A nanobody against glutamyl-tRNA amidotransferase

The starting design is a nanobody that sits along a helix and the adjoining loop of glutamyl-tRNA amidotransferase from Acidobacteriota. All structures here are predicted, and the binding outcomes are computed from them rather than measured.

Target, possibly one domain of the protein: MNLAEKIQSDLVEAMRAKDELRLSVLRGIKSAIKLKEVEKIRTLDESETIQILQTLVKQRKESIEQFTKGNRPELAAKETKELGIIESYLPRGATEAEMDAAISKAIAETAANSMKQMGAVVKAAKSALQGKTVDGKILSDRVREHLSKLG

Starting design: EVQLVESGGGLVRAGGSLRLSCAASLRISDNIDLVMGWFRQDPGKEREFVAAIDMEEGGASYPDSVKGRFTISKDNARNAVYLQMNNLKPEDTAVYYCAVVLRDPPYNRARIYWGQGTQVTVSS

Computed backbone of the complex, before any changes:
């Protein structure tokens, strides 16, 4: 079952369960997919569907930040729940242990000994984490942390 | 089979406005996802996406070239969509085609139907 089929199946289930928040989120995802398919005059592949989900995730993260800055924690909480639903369709995020292992391997592979090799280490670590979701800023910060311990 | 009838094209000066209409003459069964939209084409060029609207959820999509100037809207009672085109520019000159995109859930394949097209000409 591909991702679009999973989303459609879960939408039907949310309707039956009368889960209004989940239903609203899933309808939004389905609509974004349908609109993009019209633009392209073809169905989307799995990678394109993931890109739509990632865009929706970024939008929710931006809204959470704005509502938090504006002292609207109730709105930020709602966006956080929506974010969780959307993220459940993305590949699993890398754990801290997985990131640390990938960074250690990348340091060894690049023979890194300082911050000067940070770009090379980040690139190699991303390759080692292929197939898992990784926030680029989090990975970069963690690489910096590992490299600082070498100095 | 879906039949689409566009109207509202014509000649307008740059900066002017036009409103295109498209009505679909077919009953759509419940379980079919329906998106309607507009494309445009100059002779000898590829058809360009202009706007689309989800007929159930109401969400709309536009390319950057028309965002902020064009607005798509729907009337589900008439199976119709409208394209309000404001601040028209000579480069908006084209034949505008209405499109209906149906998705049959069991097959997960989109089918697209095109109207006959309506000419929009924007003069300097």
């Amino acid at each position: 079952m591909n991702l679009a089929e999973k989303i459609q199946s879960d939408l039907v289930e949310a309707m039956r369960a009368k889960d209004e928040l989940r239903l609203s989120v899933l309808r939004g995802i389905k609509s974004a997919i349908k609109l993009k398919e019209v633009e392209k005059i073809r169905t989307l592949d799995e990678s394109e569907t993931i890109q739509i989900l990632q865009t929706l995730v970024k939008q929710r993260k931006e809204s959470i930040e704005q509502f938090t800055k504006g002292n609207r924690p109730e709105l930020a909480a709602k966006e956080t729940k929506e974010l969780g639903i959307i993220e459940s369709y993305l590949p699993r995020g890398a754990t801290e242990a997985e990131m640390d292992a990938a960074i250690s391997k990348a340091i060894a592979e690049t023979a890194a000994n300082s911050m000067k090799q940070m770009g090379a280490v980040v690139k190699a670590a991303k390759s080692a984490l292929q197939g898992k979701t990784v926030d680029g800023k989090i990975l970069s910060d963690r690489v910096r942390e590992h490299l600082s311990k070498l100095g | 089979e879906v039949q689409l009838v566009e109207s509202g094209g014509g000649l307008v000066r740059a900066g002017g406005s036009l409103r295109l209409s498209c009505a679909a003459s077919l009953r759509i069964s419940d379980n079919i996802d329906l998106v309607m939209g507009w494309f445009r084409q100059d002779p000898g060029k590829e058809r360009e996406f202009v706007a689309a609207i989800d007929m159930e959820e109401g969400g709309a999509s536009y390319p950057d070239s028309v965002k902020g100037r064009f607005t798509i809207s729907k009337d589900n009672a008439r199976n119709a969509v409208y394209l309000q085109m404001n601040n028209l520019k000579p480069e908006d000159t084209a034949v505008y085609y209405c499109a209906v995109v149906l998705r049959d859930p069991p097959y997960n394949r989109a089918r697209i139907y095109w109207g006959q097209g309506t000419q929009v000409t924007v003069s300097s």

Numbering is sequential along each chain. Binder D33, D54 and E57 face target R27, K30, S31 and K34. Binder V35, F39, F49, S61, V101 and I112 cover target L35, V38, E39 and I41, while binder R103 pairs with target E37. This design is the first reference, the running best on which substitutions are made.

Design 1 is A52V/G59S/A60L in CDR2. All three original residues graze target L35, and A52 also grazes V38. The variant shows essentially unchanged predicted binding. V52 rests against target L35 and V38, and binder S59 and S61 hydrogen-bond to target S31 and E39, but binder E57 leaves target R27. The substitutions are not kept.

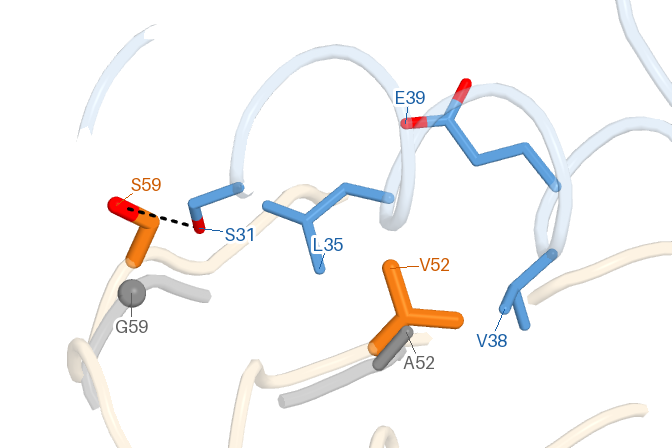
A52V and G59S near target S31, L35, V38 and E39, with old side chains gray, new ones orange and target residues blue. Dashes in these pictures mark polar contacts in a single prediction; some don't hold up in repeat predictions, and the text doesn't count them.

Design 2, A52S, adds a hydroxyl to the alanine beside target L35 and V38. Predicted binding with A52S worsens. No reliable pose emerges, but a polar group probably suits these hydrophobic neighbours poorly.

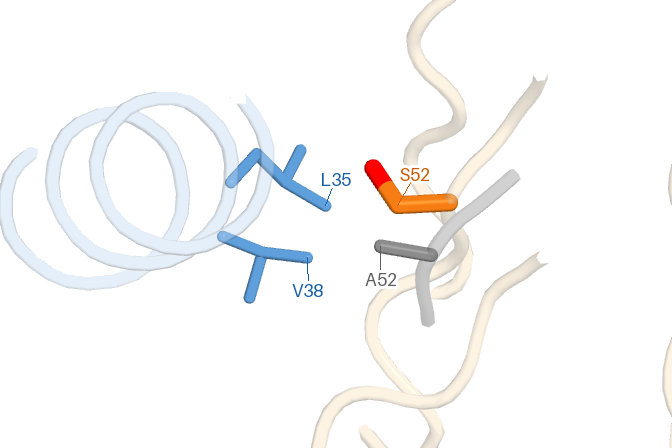
A52S beside target L35 and V38.

Design 3 is A52Y/I53D/E57Y. A52 and I53 skim target L35, and E57 lies against target R27 and S31. With these introduced, predicted affinity falls sharply. The binder's placement is uncertain. Crowding at 52, a new charge at 53 or the lost acid at 57 could each contribute.

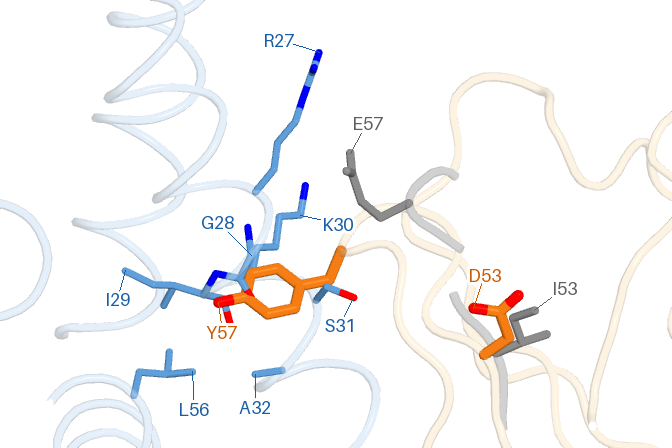
E57Y and I53D laid onto the earlier pose, with target R27 through A32 and L56.

Design 4, D54G, removes a hydrogen bond to target S31 and a salt bridge to target K34. The variant shows greatly reduced predicted binding. It has no dependable pose, suggesting that this aspartate anchors CDR2 to the helix.

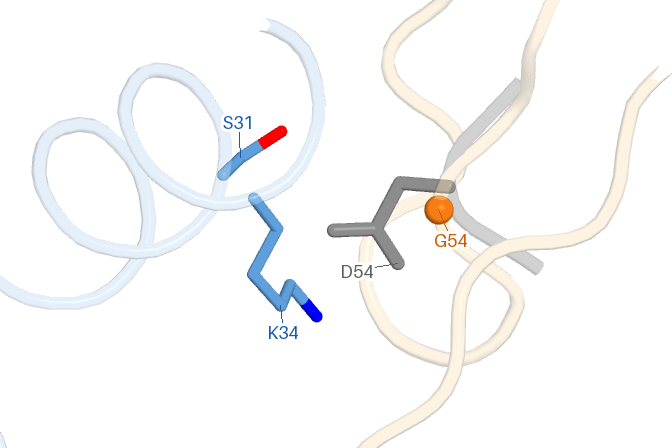
D54G with target S31 and K34.

Design 5, A110R, changes a CDR3 alanine with no consistent target contact. Predicted binding with A110R improves greatly. The arginine forms a salt bridge with target E37, so its reach and charge likely put an idle position to use. This becomes the reference.

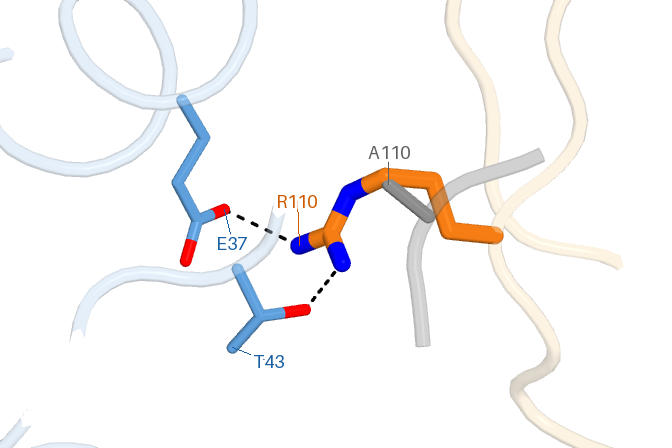
A110R with target E37 and T43.

Design 6 is A60T/V101M/I112Q. V101 rests on target V38, while A60 and I112 only brush target L35 and I41. With these introduced, modelled affinity rises. M101 spans target K34, E37 and V38, and Q112 lies against target I41 and hydrogen-bonds to the V38 backbone. Binder R103 also gains a hydrogen bond to target T43. T60 stays peripheral, so a closer CDR3 fit is the likely reason, though no substitution is isolated. All three enter the reference.

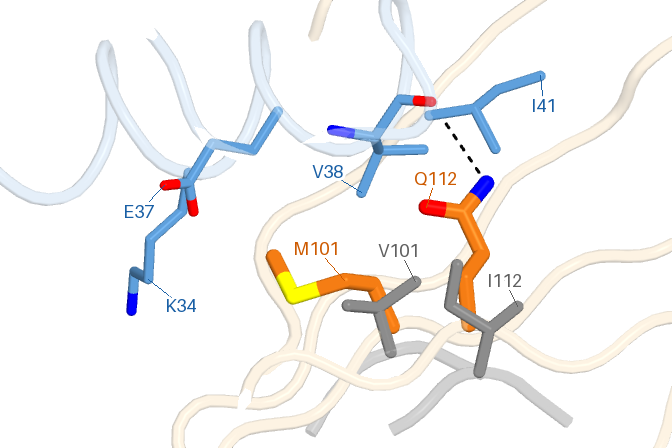
V101M and I112Q with target K34, E37, V38 and I41.

Design 7 is D33L/E57H/R110K. D33 pairs with target K30 and K34, and E57 touches target R27 and S31. R110 now lies along target E37, I41 and R42, hydrogen-bonding to the I41 backbone. The variant shows much weaker predicted binding. L33 disengages, H57 keeps only R27, and K110 pairs with E37 while binder R103 loses both its polar links. Removing two acids from a basic patch probably adds to the cost.

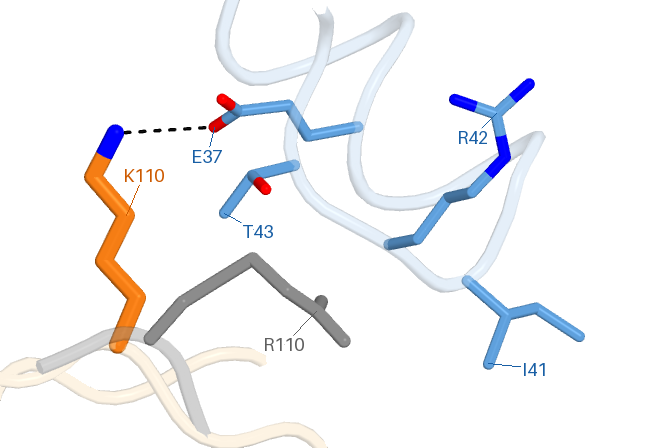
R110K with target E37, I41, R42 and T43.

Design 8 is G59D/S61N/R103I. G59 and S61 border target L35, and R103 links target E37 and T43. Computed binding with this set worsens. D59 and N61 gain hydrogen bonds to target S31 and E39, but I103 merely leans on target K34, and binder Q112 loses its contacts. The CDR3 losses seem to outweigh the CDR2 gains.

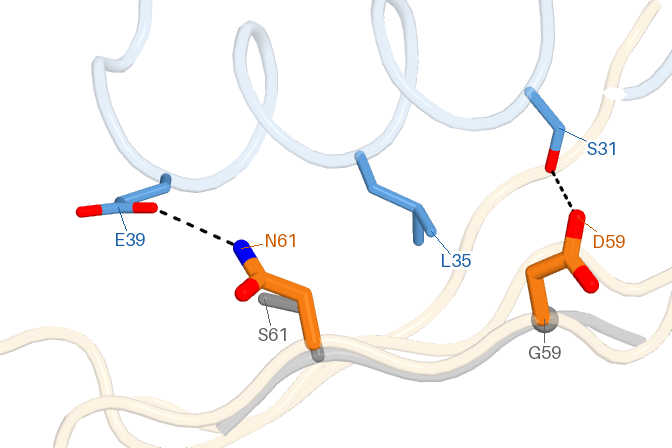
S61N and G59D with target S31, L35 and E39.

Design 9, G59R/T60Y/R110L, changes two residues at the edge of target L35 and the arginine along target E37, I41 and R42. With these introduced, expected affinity falls. R59 reaches target G28 and S31, Y60 stays marginal, and L110 retains only R42. The backbone hydrogen bonds made by binder positions 110 and 112 both disappear, which may explain the drop.

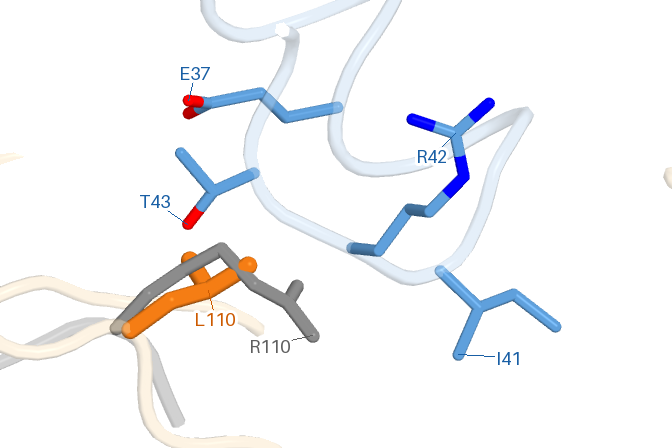
R110L with target E37, I41, R42 and T43.

Design 10 is V35W/I53N/D54E. V35 sits against target K34 and V38, I53 skims target L35, and D54 holds target S31 and K34. The variant shows greatly reduced predicted binding. Its pose is unresolved. Tryptophan may be too bulky here, and the longer acid may miss the geometry of the aspartate.

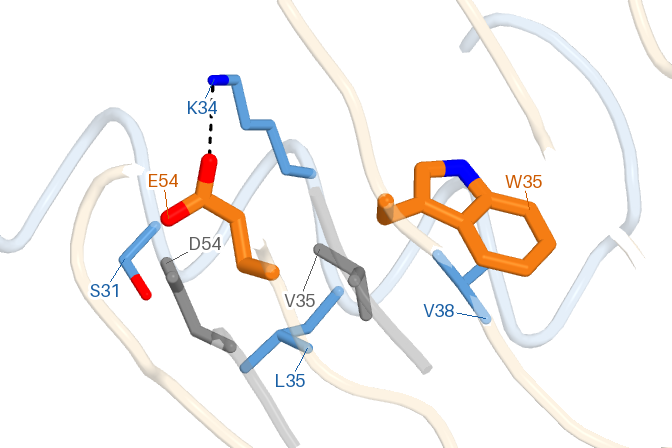
V35W and D54E with target S31, K34, L35 and V38.

Design 11, D33E, lengthens the CDR1 acid paired with target K30 and K34. Predicted binding with D33E holds. E33 keeps the K30 salt bridge and still touches K34, so charge seems to matter more than length here. The reference retains D33.

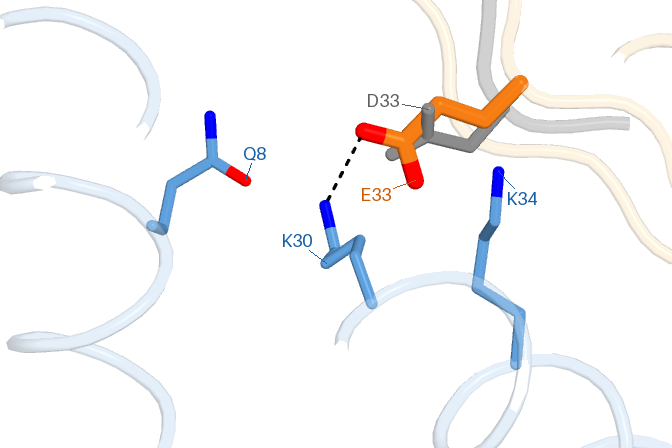
D33E with target Q8, K30 and K34.

Design 12 is V35W/S61G/R110S. V35 contacts target K34 and V38, S61 contacts target L35, and R110 lines the target loop. With these introduced, computed affinity falls steeply. No trustworthy pose is found, as with the earlier V35W design. That hints at crowding by tryptophan, although the two shortened side chains could also matter.

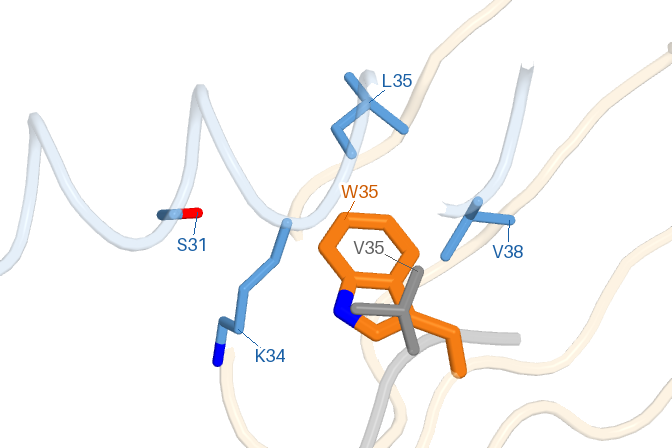
V35W with target S31, K34, L35 and V38.

Design 13, R111D, reverses the charge of a CDR3 residue with no stable target contact. The variant shows far weaker predicted binding. D111 makes no stable contact either, yet binder M101, R103 and R110 lose their contacts with target K34, T43 and I41, respectively. The effect is presumably indirect, through the shape or charge of CDR3.

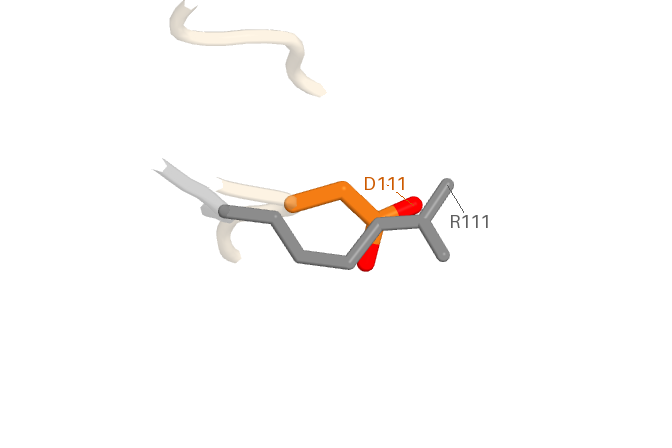
R111D, with no target residue near enough to draw.

Design 14 is V35I/R110N/Q112M. V35 rests on target K34 and V38, while R110 and Q112 hydrogen-bond to the target backbone at I41 and V38. Modelled binding with this set worsens. I35 adds contact with target L35, N110 hydrogen-bonds to target E37, and M112 stays on target I41. Both backbone bonds are gone, as is the link from binder R103 to target T43, and the new contacts apparently cannot compensate.

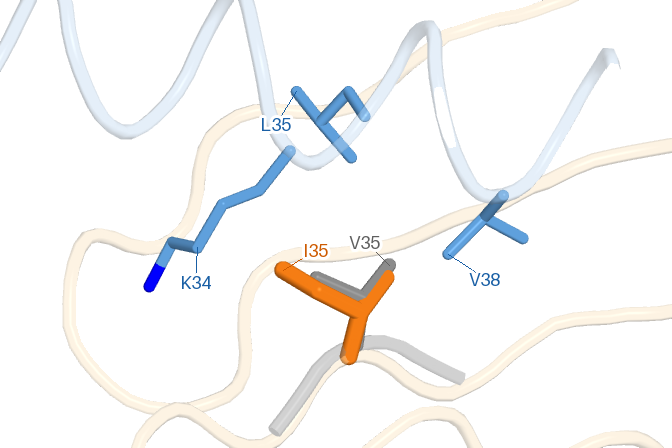
V35I with target K34, L35 and V38.

Design 15 is G59H/P105I/N108G. G59 grazes target L35, and the two CDR3 residues have no lasting target contact. With these introduced, predicted affinity rises. H59 lies against target S31 and hydrogen-bonds to it, and binder E57 gains a salt bridge to target R27. I105 and G108 remain off the target but may reshape CDR3, since binder Y107 now reaches target A4 and E5. Either loop could be responsible, and all three substitutions enter the reference.

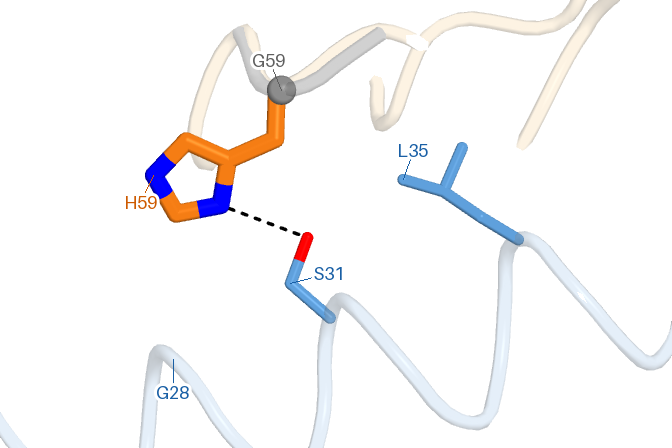
G59H with target G28, S31 and L35.

Design 16 is D33A/R103S/Y107L. D33 engages target K30 and K34, R103 target E37 and T43, and Y107 target A4 and E5. The variant shows reduced predicted binding. None of the new residues keeps a regular contact. Binder R110 pairs with target E37 but leaves I41 and R42. The lost salt bridges at 33 and 103 are a plausible cause.

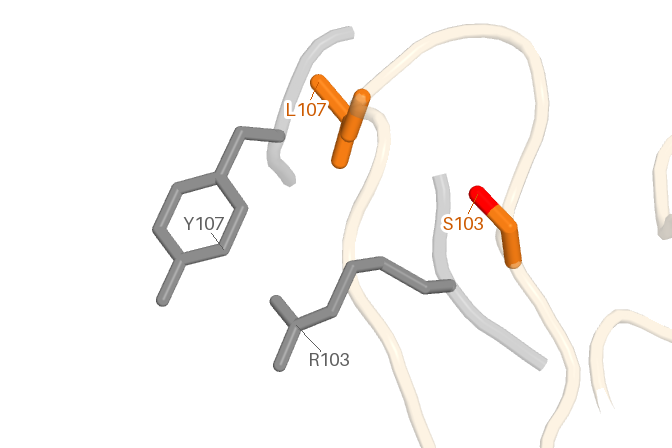
Y107L and R103S, with the old binder laid onto the new pose and no target residue near enough to draw.

Design 17, D33E/T60S/Y107L, changes the acid at target K30 and K34, the threonine skimming target L35, and the tyrosine on target A4 and E5. Predicted binding with this set holds. E33 keeps the K30 salt bridge, S60 stays peripheral, and L107 covers target A4, E5 and Q8. Leucine thus seems tolerable at 107, which points to D33A or R103S in the previous design. The reference is unchanged.

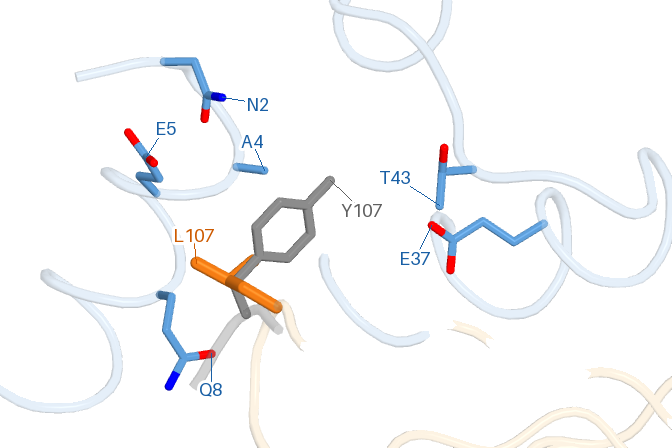
Y107L with target N2, A4, E5, Q8, E37 and T43.

Design 18 is S61A/P106E/R110F. S61 touches target L35, P106 brushes target Q8, and R110 rests on target I41 and R42. With these introduced, modelled affinity falls sharply. A61 keeps its contact, E106 has none, and F110 settles on target R42 and T43. Binder M101 shifts from target K34 and E37 toward I41. The ring may displace CDR3, or the added acid may be unwelcome near the target's glutamates.

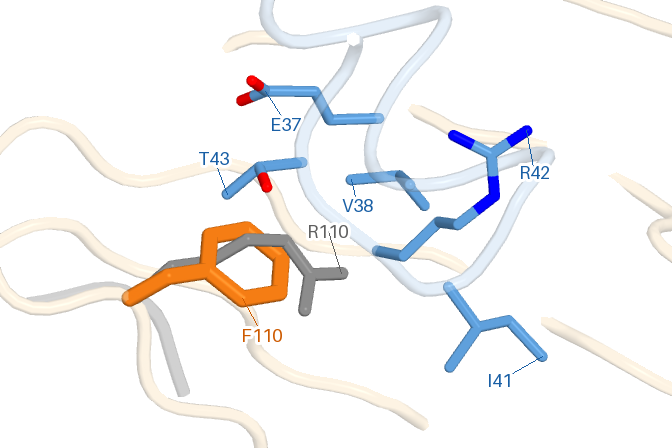
R110F with target E37, V38, I41, R42 and T43.

The best design overall is design 15, which carries G59H/A60T/V101M/P105I/N108G/A110R/I112Q. It is predicted to bind far better than the start, with a confidently modelled interface.

Final design: EVQLVESGGGLVRAGGSLRLSCAASLRISDNIDLVMGWFRQDPGKEREFVAAIDMEEGHTSYPDSVKGRFTISKDNARNAVYLQMNNLKPEDTAVYYCAVMLRDIPYGRRRQYWGQGTQVTVSS

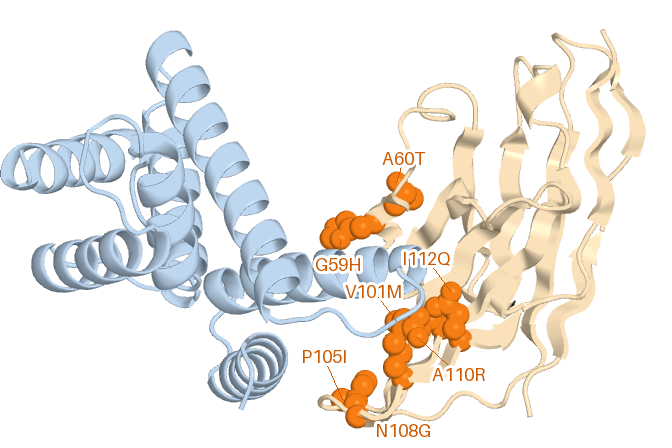
The final complex, with the target pale blue, the binder pale orange and side chains that differ from the start as orange spheres.

The predictions favor a binder that follows the changing chemistry of the target helix. At target R27, K30, S31 and K34, they favor acids on the binder: aspartate at 54, either aspartate or glutamate at 33, and probably glutamate at 57, with H59 as a further partner for S31. Around target L35, V38 and I41, they favor packing from binder V35, F39, M101 and W114, with a small nonpolar residue at 52. From target E37 to T43, they favor long polar side chains: arginine at binder 103 and 110, and glutamine at 112 to reach the backbone. Only the gain from A110R is shown in isolation.

The predictions argue against removing binder D54, placing serine at 52, or making R111 acidic even though it lies off the interface. Bulky aromatics at 35 or 52, nonacidic residues at 33, and replacements for R103 or R110 also look unfavorable, though that evidence comes from combined substitutions.